User: My starting design is this nanobody: EVQLVESGGGLVQPGGSLRLSCAASGFTSGLFLESWVRQAPGKGLEWVSYIIPALNYTNYADSVKGRFTISRDNSKNTLYLQMNSLRAEDTASYYCARVNFARPWEAVWGQGTLVTVSS
Its target is ribosomal RNA large subunit methyltransferase H from Candidatus Uhrbacteria: MYRFNIVTVGGIKNGPLAELVSHYRKLLRPFAKVDVVEVKEVRRTAKDAFSILLTEHGKEYFTGDFAEQISAWSEHETRTIEFVVAGPFGVDKTVEKNFDATLSLSKFTFPHDVATTLLYEQLYRAMTILAGKTYHY

Computed backbone of the complex, before any changes:
Amino acid sequence: MYRFNIVTVGGIKNGPLAELVSHYRKLLRPFAKVDVVEVKEVRRTAKDAFSILLTEHGKEYFTGDFAEQISAWSEHETRTIEFVVAGPFGVDKTVEKNFDATLSLSKFTFPHDVATTLLYEQLYRAMTILAGKTYHY
Amino acid sequence: EVQLVESGGGLVQPGGSLRLSCAASGFTSGLFLESWVRQAPGKGLEWVSYIIPALNYTNYADSVKGRFTISRDNSKNTLYLQMNSLRAEDTASYYCARVNFARPWEAVWGQGTLVTVSS
Repeated sequence: MYRFNIVTVGGIKNGPLAELVSHYRKLLRPFAKVDVVEVKEVRRTAKDAFSILLTEHGKEYFTGDFAEQISAWSEHETRTIEFVVAGPFGVDKTVEKNFDATLSLSKFTFPHDVATTLLYEQLYRAMTILAGKTYHY
Repeated sequence: EVQLVESGGGLVQPGGSLRLSCAASGFTSGLFLESWVRQAPGKGLEWVSYIIPALNYTNYADSVKGRFTISRDNSKNTLYLQMNSLRAEDTASYYCARVNFARPWEAVWGQGTLVTVSS
């Protein structure tokens, strides 16, 4: 079973995006334990996790490559993966150096509520690929 | 396959108004958002607003709340940004984009339209 930490600066306001995120959390339950951490500033929160900074300048992965990367980052389900959602323009390089990797979901700029929702969507798709299931639109 | 074309930029006095349009050709199946992003001369990109039509949901950057309104005409496949009470700091190139939630790396951009707010 995978373990994911989702770290955001603040939460997502009640409304359609919060409901969509809740829906993806339910869909992820067969594949992963998901913990949500709200912080006041962008930082990693777990020493023994593989910590990934989401930023527009990070590395892009297409769906199949992302799924394989999730498996590798988890060391085949033995290590927690932490996703830290930065704001639309990321952080300076001194903060970025504290993370084990960077990830971009799109080169387009998003606020954290959209970026978090996209992350959940992509995690679900990756989990269905790793389980041999096909995600359908 | 989707193409976006912005229009409506120009020169305007402080306190004035402009309406930007983003005409789309083609359709996106599934959940998508459309957004306005701006880039002031010599600066980085700044997110302005988004709409998620299927959720009837909009959001705005704090810097534009109460002054700008995002909307969409579904019959014309066109996104709008109504900009009121314009300030010098709103001077920027304005871009529209469409993002499919299933494939966010395949975001589509327009070419941009320049808005200049000056006395």
How does the nanobody sit?

Model: All structures and binding outcomes here are computed, not measured. Binder L33, S35, V37, A97, V99 and W109 gather around the target's loop residues F108 and F110. In CDR2, I52, L55 and Y57 cover target P16 and L17, while Y50 and N59 hydrogen-bond to target D113. In CDR3, F101 rests against the target helix bearing T117 and L118, and P104 and W105 form backbone hydrogen bonds with target S106 and L105.

User: Rate L55F/Y57F/R103Y: helps, hurts, or neutral?

Model: Predicted neutral, so the starting design stays. In CDR2, both phenylalanines still meet target P16, though position 57 lets go of target L17. In CDR3, tyrosine 103 only grazes the target, as arginine did.

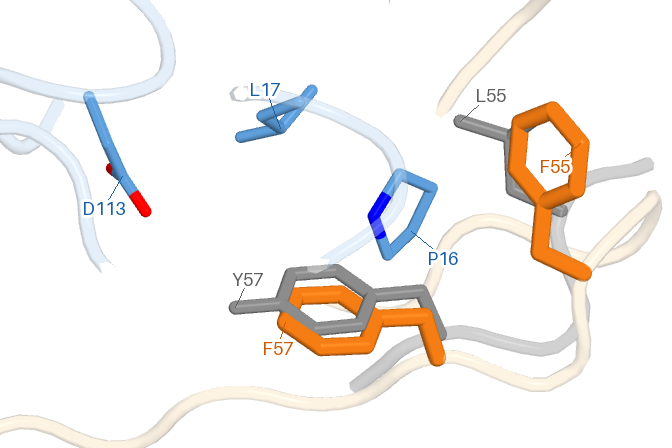
Y57F and L55F beside target P16, L17 and D113, with old side chains gray, new ones orange and target residues blue. Dashes in these pictures mark polar contacts in a single prediction; the text goes by what most predictions agree on, which may be fewer bonds.

User: I'm worried L55M/F101D might wreck binding. Should I be?

Model: Yes, binding is predicted to worsen greatly, and no reliable pose emerges. Binder F101 normally lies against target T117 and L118, where a small, charged aspartate probably fits poorly, though its effect isn't separated from that of L55M.

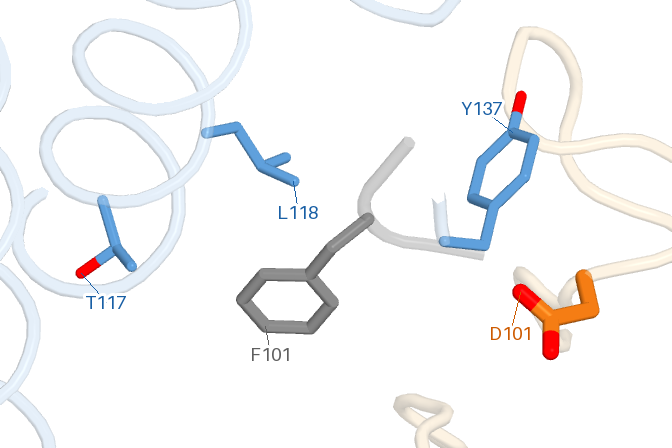
F101D overlaid on the earlier design's pose, with target T117, L118 and Y137.

User: What happens to binding when the binder carries L33F/N59L?

Model: Predicted binding deteriorates. In CDR1, F33 keeps leucine's contacts with target F110 and V114 and adds F108. Binder L59 meets target P111, but both it and Y50 lose their hydrogen bonds to target D113. Either replacement could be responsible.

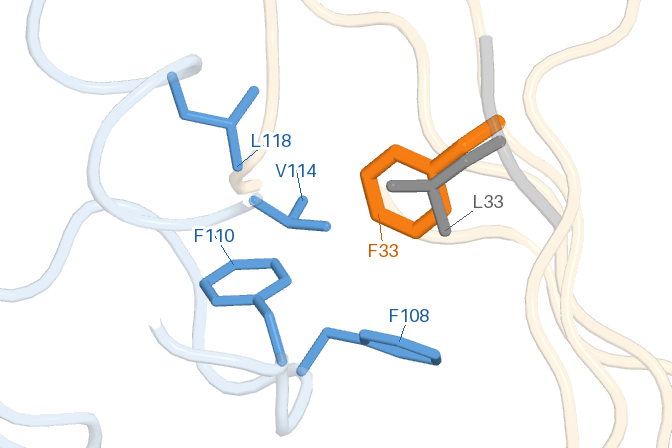
L33F among target F108, F110, V114 and L118.

User: Would L55W be a gain or a loss for binding?

Model: Neither one, as modelled. Tryptophan keeps the contact with target P16 and extends to L20, so extra bulk here seems tolerated but unrewarded.

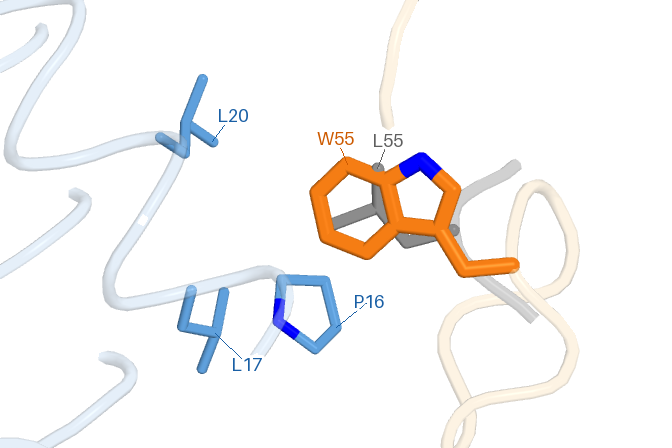
L55W beside target P16, L17 and L20.

User: Does S35R/L55I help, hurt, or make no difference?

Model: It is predicted to hurt. In CDR1, serine 35 touches target F108, while arginine also reaches F110 and hydrogen-bonds to the T109 backbone. Binder I55 adds target L17 to its P16 contact, but binder I52 loses L17. Placing a charge among aromatic rings may cost more than the new contacts repay, though S35R isn't tested alone.

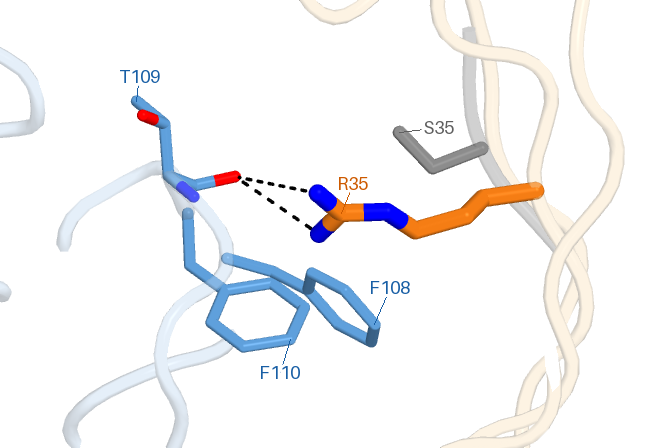
S35R beside target F108, T109 and F110.

User: Should I worry that L55W/Y57W/W105S might wreck binding?

Model: No, it is expected to leave binding about level. Both new tryptophans stay on target P16, with position 57 trading target L17 for G15. Binder S105 gives up the ring's contacts with target F62, T63 and Q122 but keeps the backbone hydrogen bond to target L105, which suggests that ring is dispensable in this combination.

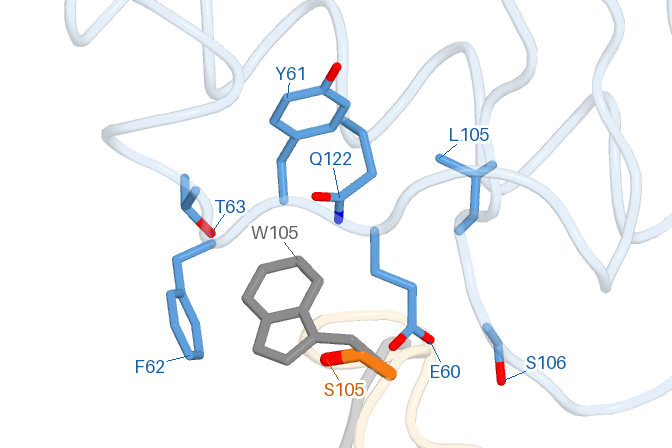
W105S with target residues including F62, T63, L105 and Q122.

User: What happens to binding with V99G?

Model: It is predicted to deteriorate. This CDR3 valine rests against target F110, whereas glycine merely brushes F108. Removing the side chain probably leaves a hydrophobic gap, which a new contact between binder A107 and target F108 doesn't make up for.

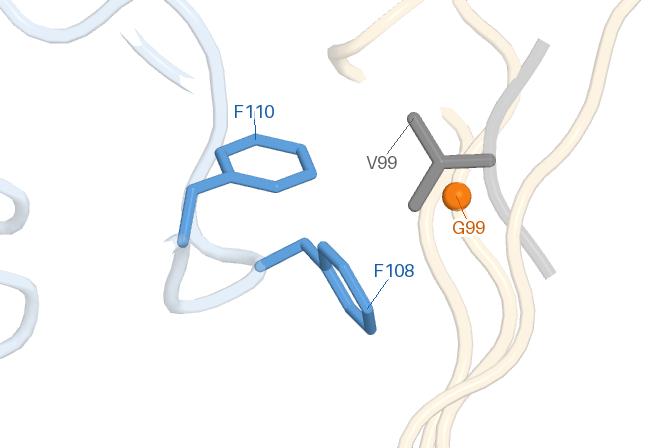
V99G beside target F108 and F110.

User: Would L31R/I52A/Y57N be a gain or a loss?

Model: A large predicted loss, with no dependable pose. Originally, L31 in CDR1 grazes target L20, and binder I52 and Y57 together cover target P16 and L17. Smaller or more polar side chains plausibly leave this greasy helical patch poorly matched, but the blame can't be divided.

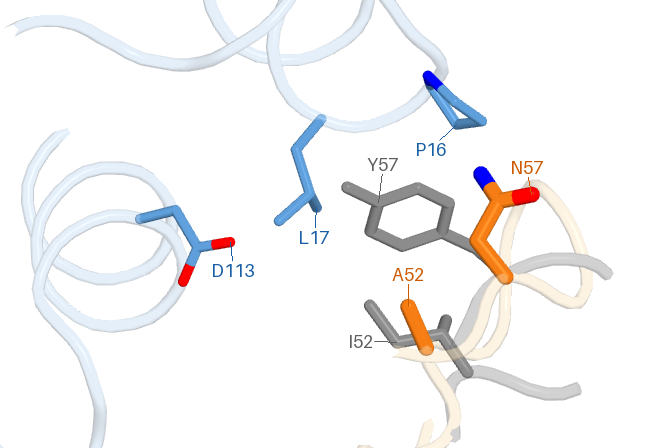
Y57N and I52A overlaid on the earlier design's pose, with target P16, L17 and D113.

User: How would you rate I52L?

Model: Neutral, by prediction. Leucine touches target L17 just as isoleucine does, fitting their similar size and chemistry, although binder Y57 slips off that residue.

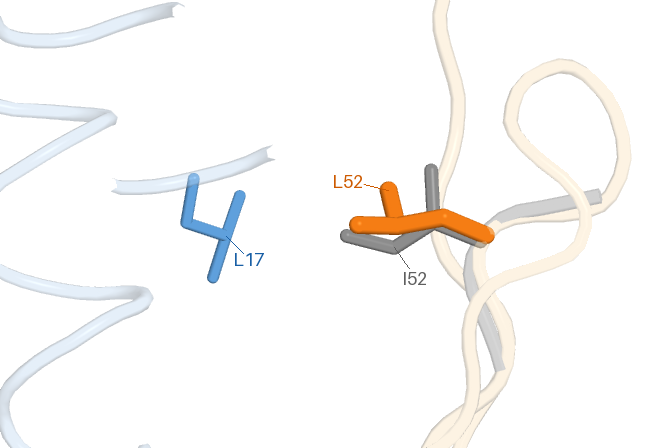
I52L beside target L17.

User: I'm worried about binding with L33R/V99K/P104V. Should I be?

Model: Yes, predicted binding is far worse, and the binder can't be placed with confidence. Positive charges replace two hydrophobic side chains on target F110, and valine replaces the proline nestled against target L105, L118 and Q122. Buried charge and a looser CDR3 are both plausible causes. The start remains the best design so far.

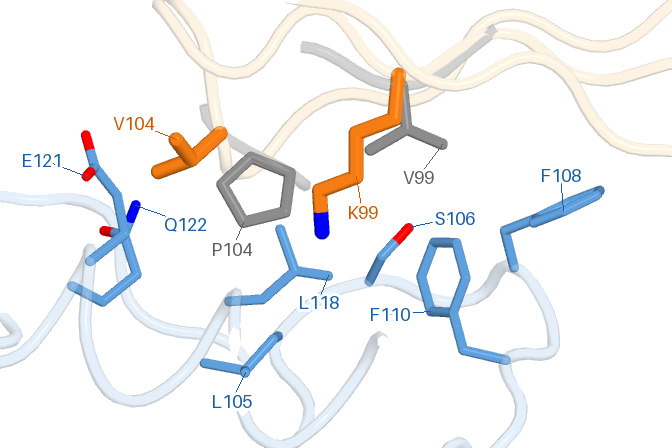
P104V and V99K overlaid on the earlier design's pose, with target residues including L105, F110, L118 and Q122.

User: What happens when the binder carries F101Y?

Model: Predicted binding improves, making this the best design so far. The ring stays against target T117 and L118, and the backbone still bonds to target Q122. Tyrosine adds a hydrogen bond to target T117 and contact with E121, which may outweigh packing lost by binder E46, I52 and P104.

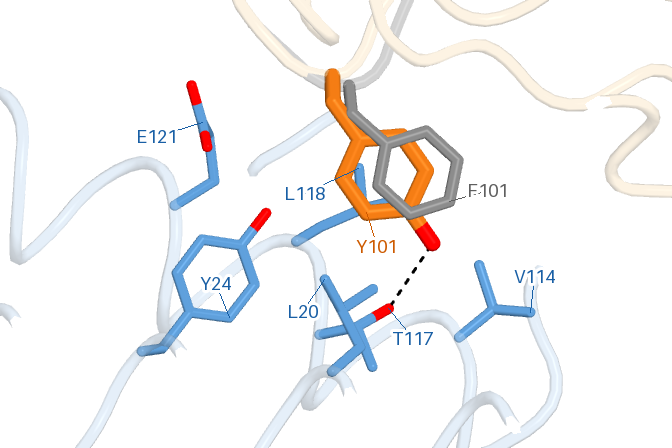
F101Y with target residues including T117, L118 and E121.

User: On top of that, would L55V/N59L be a gain or a loss?

Model: A predicted gain, and both replacements carry forward. Binder V55 still touches target P16, while L59 exchanges a hydrogen bond to target D113 for nonpolar contact with P111. Binder Y50 moves its hydrogen bond from target D113 to the T109 backbone and also meets F108. That rearrangement may help, but N59L also appears in the unfavorable L33F/N59L pair, so it can't take the credit alone.

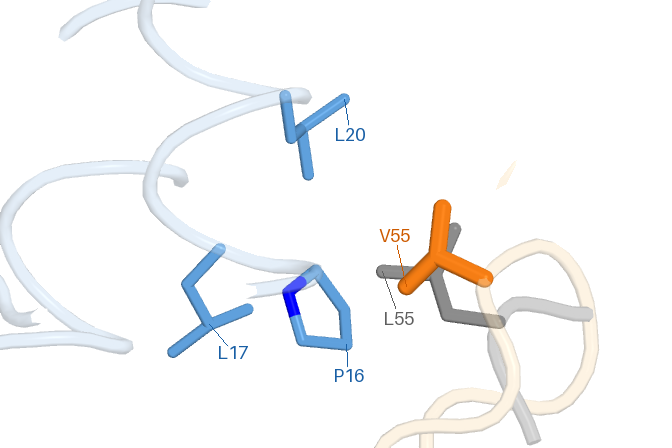
L55V beside target P16, L17 and L20.

User: Rate the reversal Y101F: helps, hurts, or neutral?

Model: Predicted neutral, so the best design so far keeps Y101. Phenylalanine loses the hydrogen bond to target T117 but still lies against T117, L118 and E121. With binder V55 and L59 present, the hydroxyl seems unnecessary.

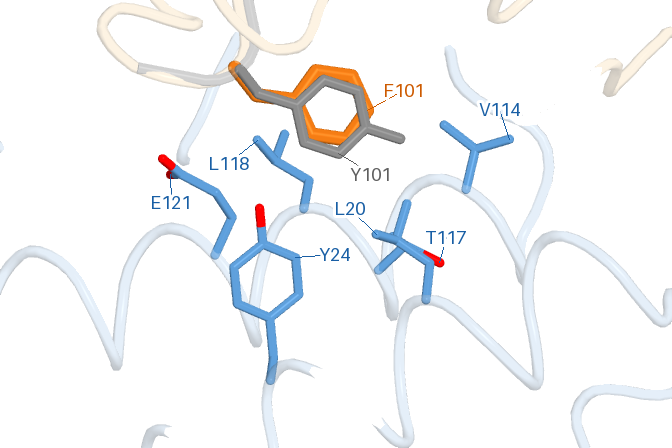
Y101F with target residues including Y24, T117, L118 and E121.

User: Should I worry that S29F/V55F/Y101F might wreck binding?

Model: Yes, it is predicted to worsen sharply, so the set is dropped. Position 29 in CDR1 has no stable target contact before or after, and binder F55 stays on target P16. Binder F101 gains target L20 but loses E121 and the hydrogen bonds to T117 and Q122. Since phenylalanine at 55 or 101 is tolerated in earlier trials, the contacts don't fully explain so large a drop.

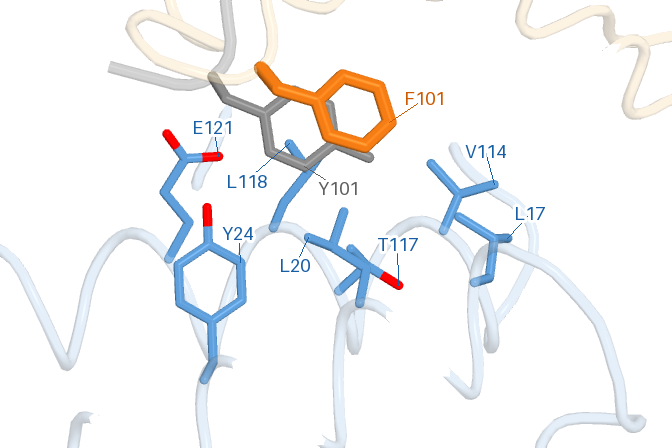
Y101F with target residues including L20, T117, L118 and E121.

User: What happens to binding with N56D/Y101F/W105H?

Model: It is predicted to improve, giving a new best design so far. Binder W105 lies against target F62 and T63. Histidine keeps target F62 and a hydrogen bond to the L105 backbone, presses against L105 and E60, and hydrogen-bonds to E60. Position 56 in CDR2 only skims target P16 either way, and binder F101 keeps its packing without the bond to target T117. A smaller, polar ring plausibly suits the target's glutamate, but no trial isolates W105H.

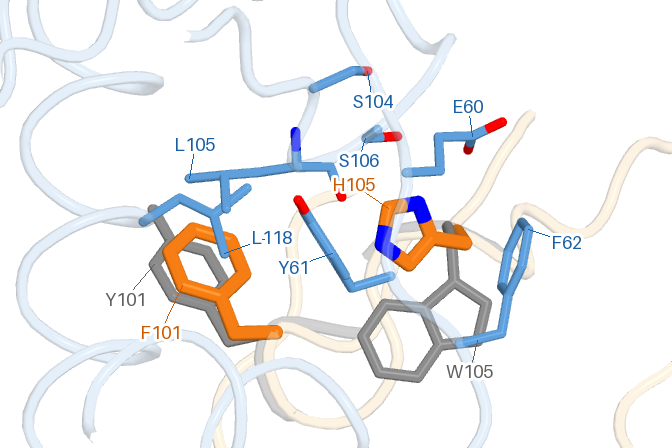
Y101F and W105H with target residues including E60, F62, L105 and L118.

User: Which design is best overall?

Model: The one carrying L55V/N56D/N59L/W105H, with position 101 back to phenylalanine. Its interface is confidently modelled, and it is predicted to bind far better than the start.
Its sequence is: EVQLVESGGGLVQPGGSLRLSCAASGFTSGLFLESWVRQAPGKGLEWVSYIIPAVDYTLYADSVKGRFTISRDNSKNTLYLQMNSLRAEDTASYYCARVNFARPHEAVWGQGTLVTVSS

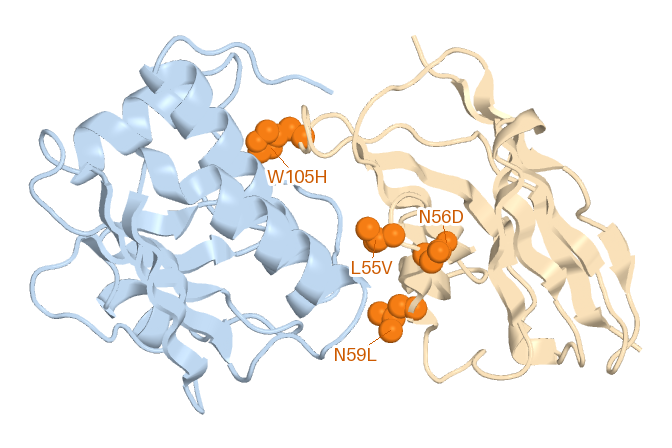
The whole final complex, with the target pale blue, the binder pale orange and side chains that differ from the start as orange spheres.

User: What does this target want from a binder?

Model: The predictions favor an uncharged, largely hydrophobic cradle for target F108 and F110, including binder L33, S35 and V99. They favor phenylalanine or tyrosine at binder position 101 against target T117 and L118, with binder P104 and position 105 hydrogen-bonded to the target's L105 and S106 loop. In the best combination, binder H105 also reaches target E60, L59 covers target P111, and Y50 bonds to the target's T109 backbone.

Facing target P16 and L17, binder positions 52, 55 and 57 accept various hydrophobic side chains, though added bulk brings no predicted gain. The predictions disfavor glycine at 99, combinations that put charge at 33, 35, 99 or 101, and stripping the hydrophobic side chains from 31, 52 and 57 together.